Designing a nanobody against HU-alpha

The target was HU-alpha from Halomonadaceae, a member of the family of small DNA-binding proteins that help compact the bacterial chromosome.

Target sequence: MRKPELAAAIAERADLSKDKASQVLNVILDEITGSVSDGKDVSLIGFGTFTVRERAARTGKNPQTGEPLTIPASKTVAFKPGKGLKDAVTK

Starting nanobody: EVQLAESGGGLVEPGGSLRLSCAASGRGFLILTMGWGRQAPGKQRELVATIGIAGAITYVDSVKGRFTISRDNAKNTVYLQMNSLKPEDTAVYYCNAVGKRRGSPREESWGQGTQVTVSS

A model of the two together, with the target as the first chain:
Amino acid sequence: MRKPELAAAIAERADLSKDKASQVLNVILDEITGSVSDGKDVSLIGFGTFTVRERAARTGKNPQTGEPLTIPASKTVAFKPGKGLKDAVTK
Amino acid sequence: EVQLAESGGGLVEPGGSLRLSCAASGRGFLILTMGWGRQAPGKQRELVATIGIAGAITYVDSVKGRFTISRDNAKNTVYLQMNSLKPEDTAVYYCNAVGKRRGSPREESWGQGTQVTVSS
Repeated sequence: MRKPELAAAIAERADLSKDKASQVLNVILDEITGSVSDGKDVSLIGFGTFTVRERAARTGKNPQTGEPLTIPASKTVAFKPGKGLKDAVTK
Repeated sequence: EVQLAESGGGLVEPGGSLRLSCAASGRGFLILTMGWGRQAPGKQRELVATIGIAGAITYVDSVKGRFTISRDNAKNTVYLQMNSLKPEDTAVYYCNAVGKRRGSPREESWGQGTQVTVSS
């Protein structure tokens, strides 16, 4: 399912025009983007949580040479699925 | 520290069209919202259209159906297609952006402006 198809489903099920449903979907995505860019979670009870994961800089080893190397700090956006969503996939 | 470069202003007859563009640049900035404001002579500047990074759009009522905002995230560029222009659309049009660096508050930035004149 692509974004236009999701917007169409919202329009049908929520009795909205396609344009209004698309705008609603875009607002949701803009708000999630803004929140995670601020380092804040977006928690959707019963569905899951959008969050930022951080990994500190650390020292590792070059597996070829054995020489120390620095693995730099990083950030990534993650989705933590809630139980209901996990159960829907594993059954 | 976001730099905004507008273009596309000019003189046009009533009923005509213009397309404004504005490129945003700034190392380390995420541009969350882009838009256009305008300031007519003797009036306060007003936002006329905005577009979010995921495409959420707003317009003021006076331009709905005539103006179309769009955004190219790969180029950090916002466009304003202005159709059915009226003399009351005459103003300096300013590019607007709301963005942030990692760990910093959001910042609003305005461009230098481009003149749009709608006259016979």

The site lay along the target helix carrying Gln23, Asn26, Asp30, Ser37 and Asp38, and took in nearby Lys3 and the neighbouring strands. The nanobody began with CDR2 against the middle of this helix and CDR3 at its end. Residues are numbered sequentially along each chain, without an antibody numbering scheme. Every structure and every effect on binding came from prediction, and none was measured. Each design was made from, and compared with, the best so far, called the parent sequence.

The first design combined L32Q in CDR1 with R102P and R106L in CDR3, and came out behind in the prediction. No reliable binding pose emerged. The binder's Leu32 and Arg102 had only grazed the target, whereas Arg106 had formed a salt bridge with target Asp38 and a hydrogen bond to the Gly34 backbone. Leucine can do neither, though the effects of the three mutations could not be separated.

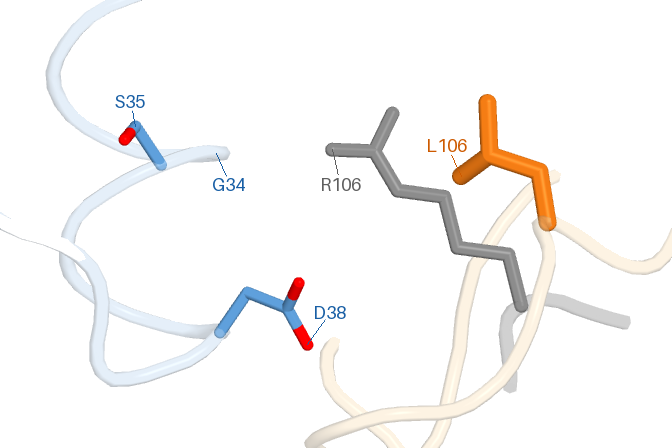
R106L near target Gly34, Ser35 and Asp38, with the old side chain gray, the new one orange and target residues blue. Only one of the repeated predictions is pictured each time, with dashes for its possible hydrogen bonds; some don't hold up in repeat predictions, and the text doesn't count them.

R106E alone was predicted to diminish binding, and also left the pose uncertain. It put a negative charge where arginine had paired with target Asp38, probably turning attraction into repulsion.

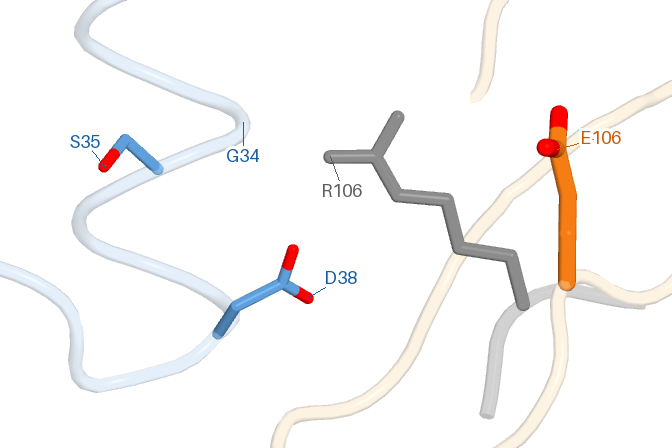
R106E laid onto the parent's pose, near target Gly34, Ser35 and Asp38.

With I53Y in CDR2, the modelled interaction stayed about level, and the mutation was not kept. Tyrosine lost isoleucine's packing on target Thr33 but preserved the backbone hydrogen bond to Asp30, suggesting that the main chain mattered more here.

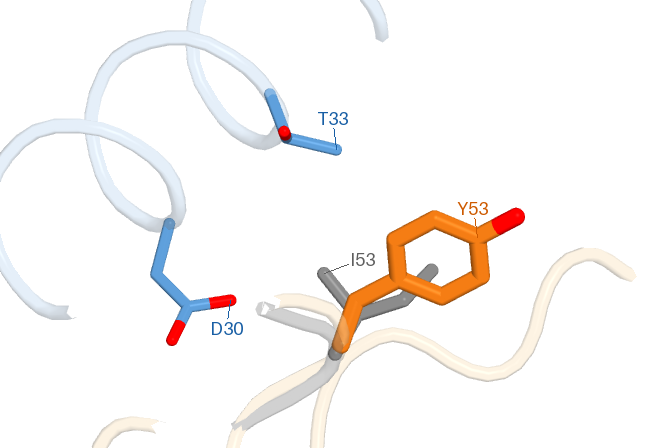
I53Y beside target Asp30 and Thr33.

A56N made the modelled interaction weaker. The binder's Ala56 had nestled against target Asn26, Val27 and Asp30, with a backbone hydrogen bond to Asp30. Asparagine could not be placed with confidence, perhaps because it was too large for that space.

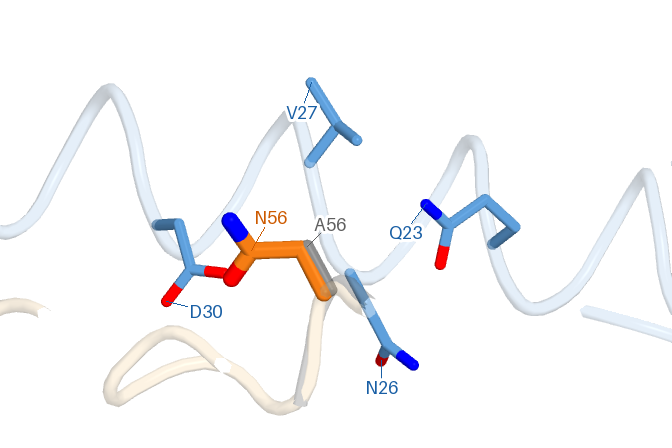
A56N laid onto the parent's pose, near target Gln23, Asn26, Val27 and Asp30.

Pairing A56S with G103K left the prediction essentially unchanged. Serine kept alanine's contacts and added a hydrogen bond from its hydroxyl to target Asp30, which the backbone of binder Gly55 now bonded to as well. Lys103 merely brushed target Lys75, where glycine had made no lasting contact. The extra hydrogen bonds brought no clear gain, and the starting design remained the parent sequence.

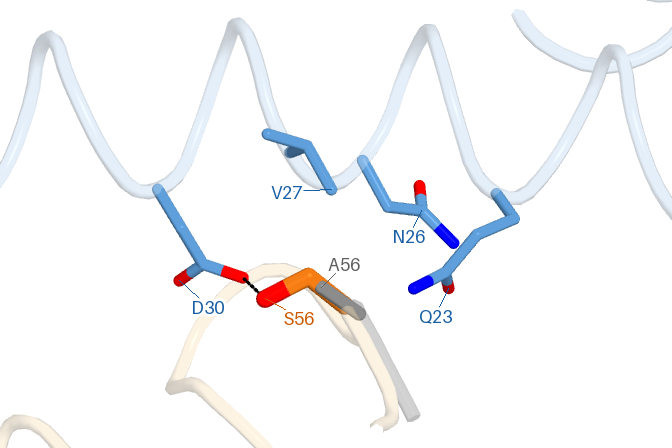
A56S among target Gln23, Asn26, Val27 and Asp30.

A54W, A56S and I57H together were predicted to boost binding. Like alanine, the binder's Trp54 packed on target Leu29 and Asp30 and made backbone hydrogen bonds to Lys3 and Asp30. It added a backbone bond to Asn26 and a side-chain bond to Thr33, for which the indole NH is a natural donor. Ser56 and the Gly55 backbone again bonded to Asp30. His57 retained isoleucine's backbone bond to target Gln23, while its ring packed on and hydrogen-bonded to that residue. Binder Ile53 lost its packing on Thr33. No single mutation could be credited, and all three entered the new parent sequence.

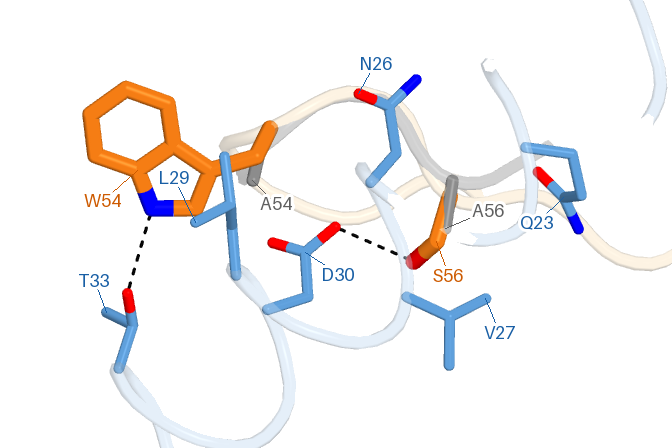
A54W and A56S against target Gln23, Asn26, Val27, Leu29, Asp30 and Thr33.

W54Y came out roughly even in the prediction, so tryptophan stayed. Tyrosine preserved the backbone bonds and the packing on target Leu29 and Asp30, but lost the hydrogen bond to Thr33. That bond therefore seemed dispensable when another aromatic ring covered the surface.

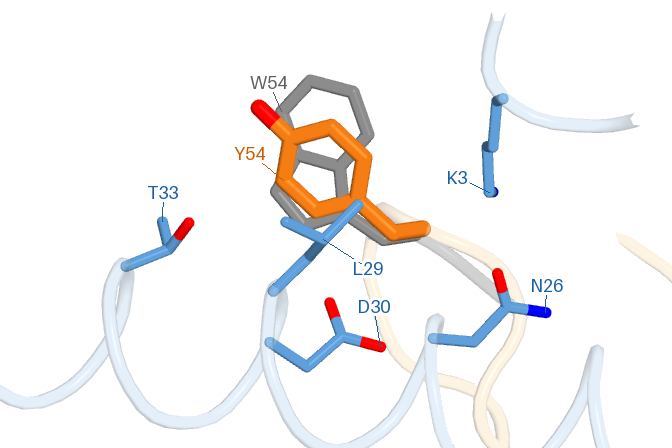
W54Y near target Lys3, Asn26, Leu29, Asp30 and Thr33.

Under S56E the modelled interaction became much weaker, with no dependable pose. Serine had fitted against the target helix and donated a hydrogen bond to Asp30. Glutamate is longer and shares aspartate's charge, so crowding and repulsion were both plausible. Since neutral asparagine had also fared poorly, size was the likely common factor.

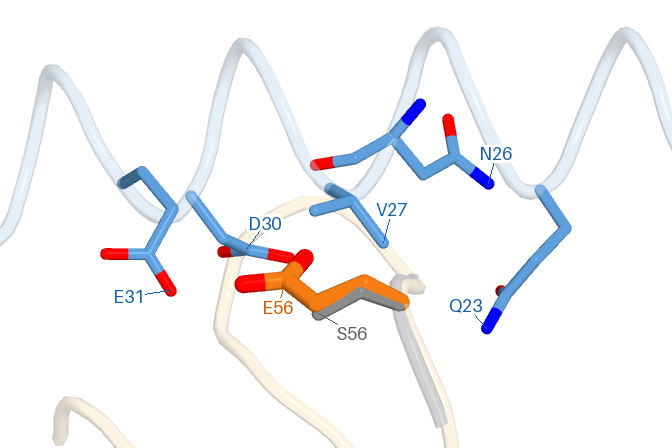
S56E laid onto the parent's pose, near target Gln23, Asn26, Val27, Asp30 and Glu31.

G52D fell far behind in the prediction. The binder's Gly52 had made only glancing contact with target Asp30, yet replacing it left no convincing complex. Aspartate may have repelled Asp30, or any side chain here may have disturbed the shape of CDR2.

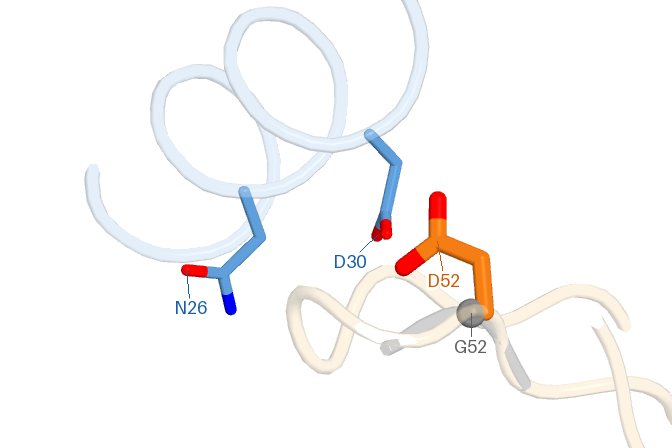
G52D laid onto the parent's pose, near target Asn26 and Asp30.

R102Y in CDR3 made the modelled interaction stronger. Arg102 had no persistent contact in the parent sequence. Tyrosine packed on target Ser37, Gly39, Val52 and Lys75 and hydrogen-bonded to target Glu54, its flat ring and polar tip apparently suiting this mixed surface between helix and strands. Binder Gly103 gained a main-chain hydrogen bond with Ser37, while Gly55 lost its bond to Asp30. This design became the parent sequence.

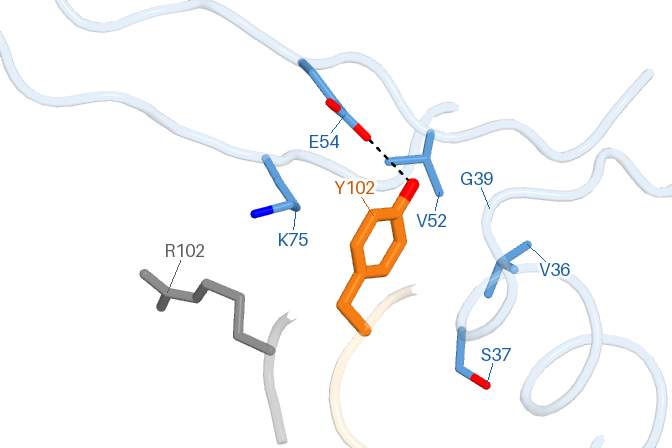
R102Y among target Val36, Ser37, Gly39, Val52, Glu54 and Lys75.

The combination of G52T, W54L and G55T was predicted to diminish binding sharply, and its pose was unresolved. Both glycines had only skimmed the target helix, while Trp54 had been extensively engaged. Branched threonines might have strained the loop, and leucine offered less surface than an aromatic ring, but the causes could not be told apart.

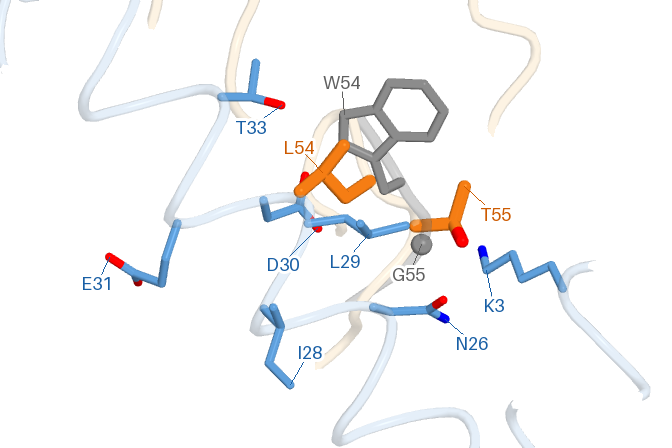
W54L and G55T laid onto the parent's pose, near target Lys3, Asn26, Ile28, Leu29, Asp30, Glu31 and Thr33.

K100R came out behind in the prediction. Arginine reproduced lysine's salt bridge with target Asp38, its packing on Ser37 and its hydrogen bond to the Ser37 backbone. Elsewhere, binder Gly103 lost its bond with Ser37 and Gly55 regained its bond to Asp30. The bulkier group may have shifted CDR3, but the contacts did not clearly explain the result.

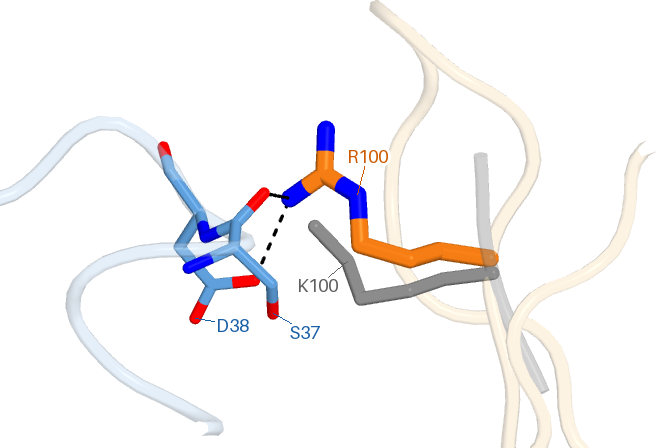
K100R beside target Ser37 and Asp38.

G52P with S104V left the modelled interaction far weaker and the pose in doubt. Binder Gly52 had only grazed target Asp30, and Ser104 had no stable contact. Rigid proline could have distorted CDR2, although valine's share was unknown.

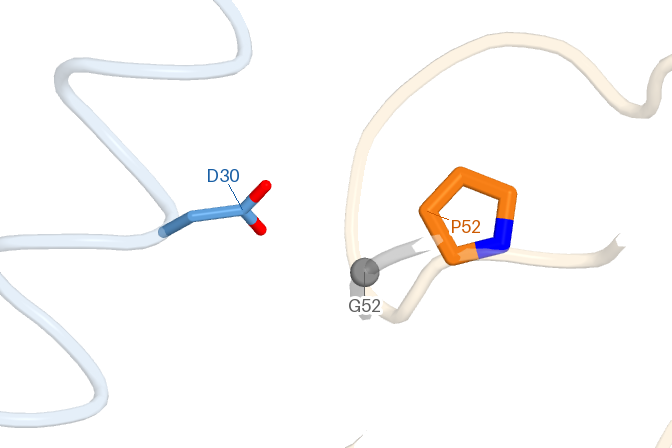
G52P beside target Asp30.

G103K with S104A came out ahead in the prediction, and both joined the parent sequence. Lys103 kept the main-chain bond with target Ser37, packed on Gly39 and formed a salt bridge with target Glu54. Ala104 lightly touched Asp38, and binder Lys100 lost its bond to the Ser37 backbone. Lys103 had found no such partner when tried earlier, so Tyr102 may have positioned the loop for it. The salt bridge was a plausible source of the gain, though neither mutation was tested alone.

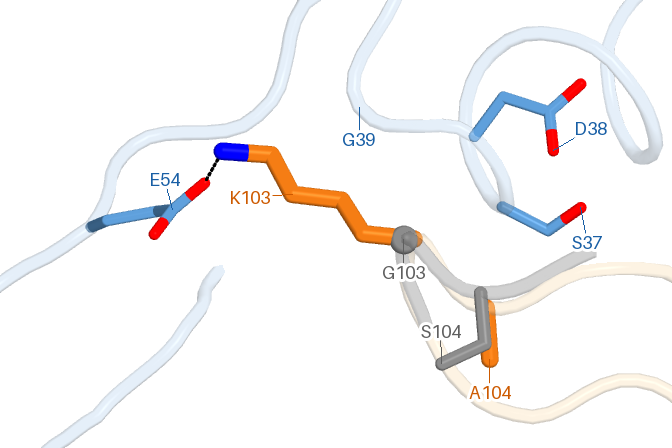
G103K and S104A near target Ser37, Asp38, Gly39 and Glu54.

G52Q, G55R and S56E together dropped far behind in the prediction, giving no trustworthy pose. Long side chains replaced two glycines lying close to the target helix, and the serine bonded to Asp30. S56E alone had been very damaging earlier, so this design said little about the other mutations.

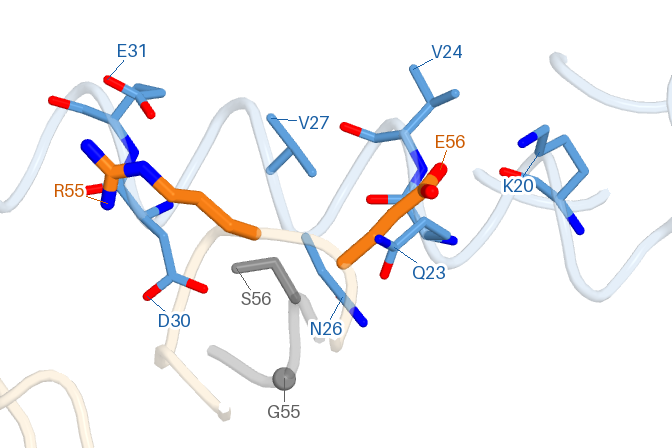
S56E and G55R laid onto the parent's pose, near target Lys20, Gln23, Val24, Asn26, Val27, Asp30 and Glu31.

I53L made no appreciable difference to predicted binding and was not kept. Leucine maintained the backbone hydrogen bond to target Asp30, although binder Trp54 lost its bond to Asn26. As with tyrosine, the side chain at this position seemed to matter little.

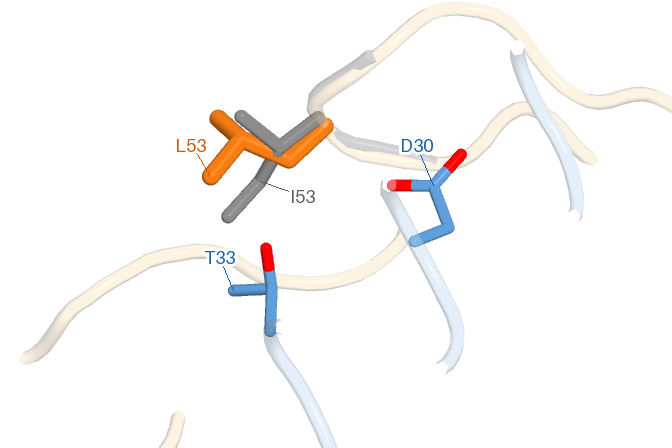
I53L beside target Asp30 and Thr33.

The best design thus carried A54W, A56S, I57H, R102Y, G103K and S104A. It came out far ahead of the start in the prediction, with moderate confidence in its interface.

Final nanobody: EVQLAESGGGLVEPGGSLRLSCAASGRGFLILTMGWGRQAPGKQRELVATIGIWGSHTYVDSVKGRFTISRDNAKNTVYLQMNSLKPEDTAVYYCNAVGKRYKAPREESWGQGTQVTVSS

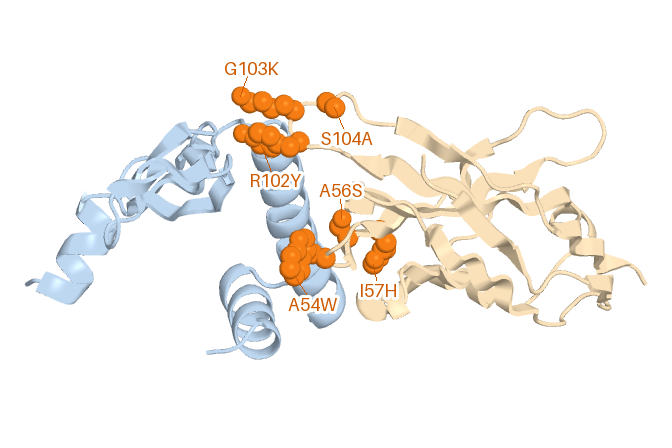
The final complex, with the target pale blue, the binder pale orange and side chains that differ from the start as orange spheres.

Overall, the predictions favored a CDR2 whose backbone lay close along the target helix, bonding to Gln23, Asn26, Asp30 and nearby Lys3. This went with an aromatic residue at binder position 54, over target Leu29, and a small serine or alanine at 56. Position 53 tolerated other large hydrophobic residues, and His57 ultimately kept only its backbone bond. In CDR3, the predictions favored Lys100 and Arg106 facing target Asp38, Tyr102 across the patch around target Val52, and Lys103 reaching target Glu54. They argued against acidic side chains near Asp30 or Asp38, larger residues at binder position 56, and arginine at 100. Every design replacing binder Gly52 or Gly55 also fared much worse in the prediction, although Gly55 was never changed alone.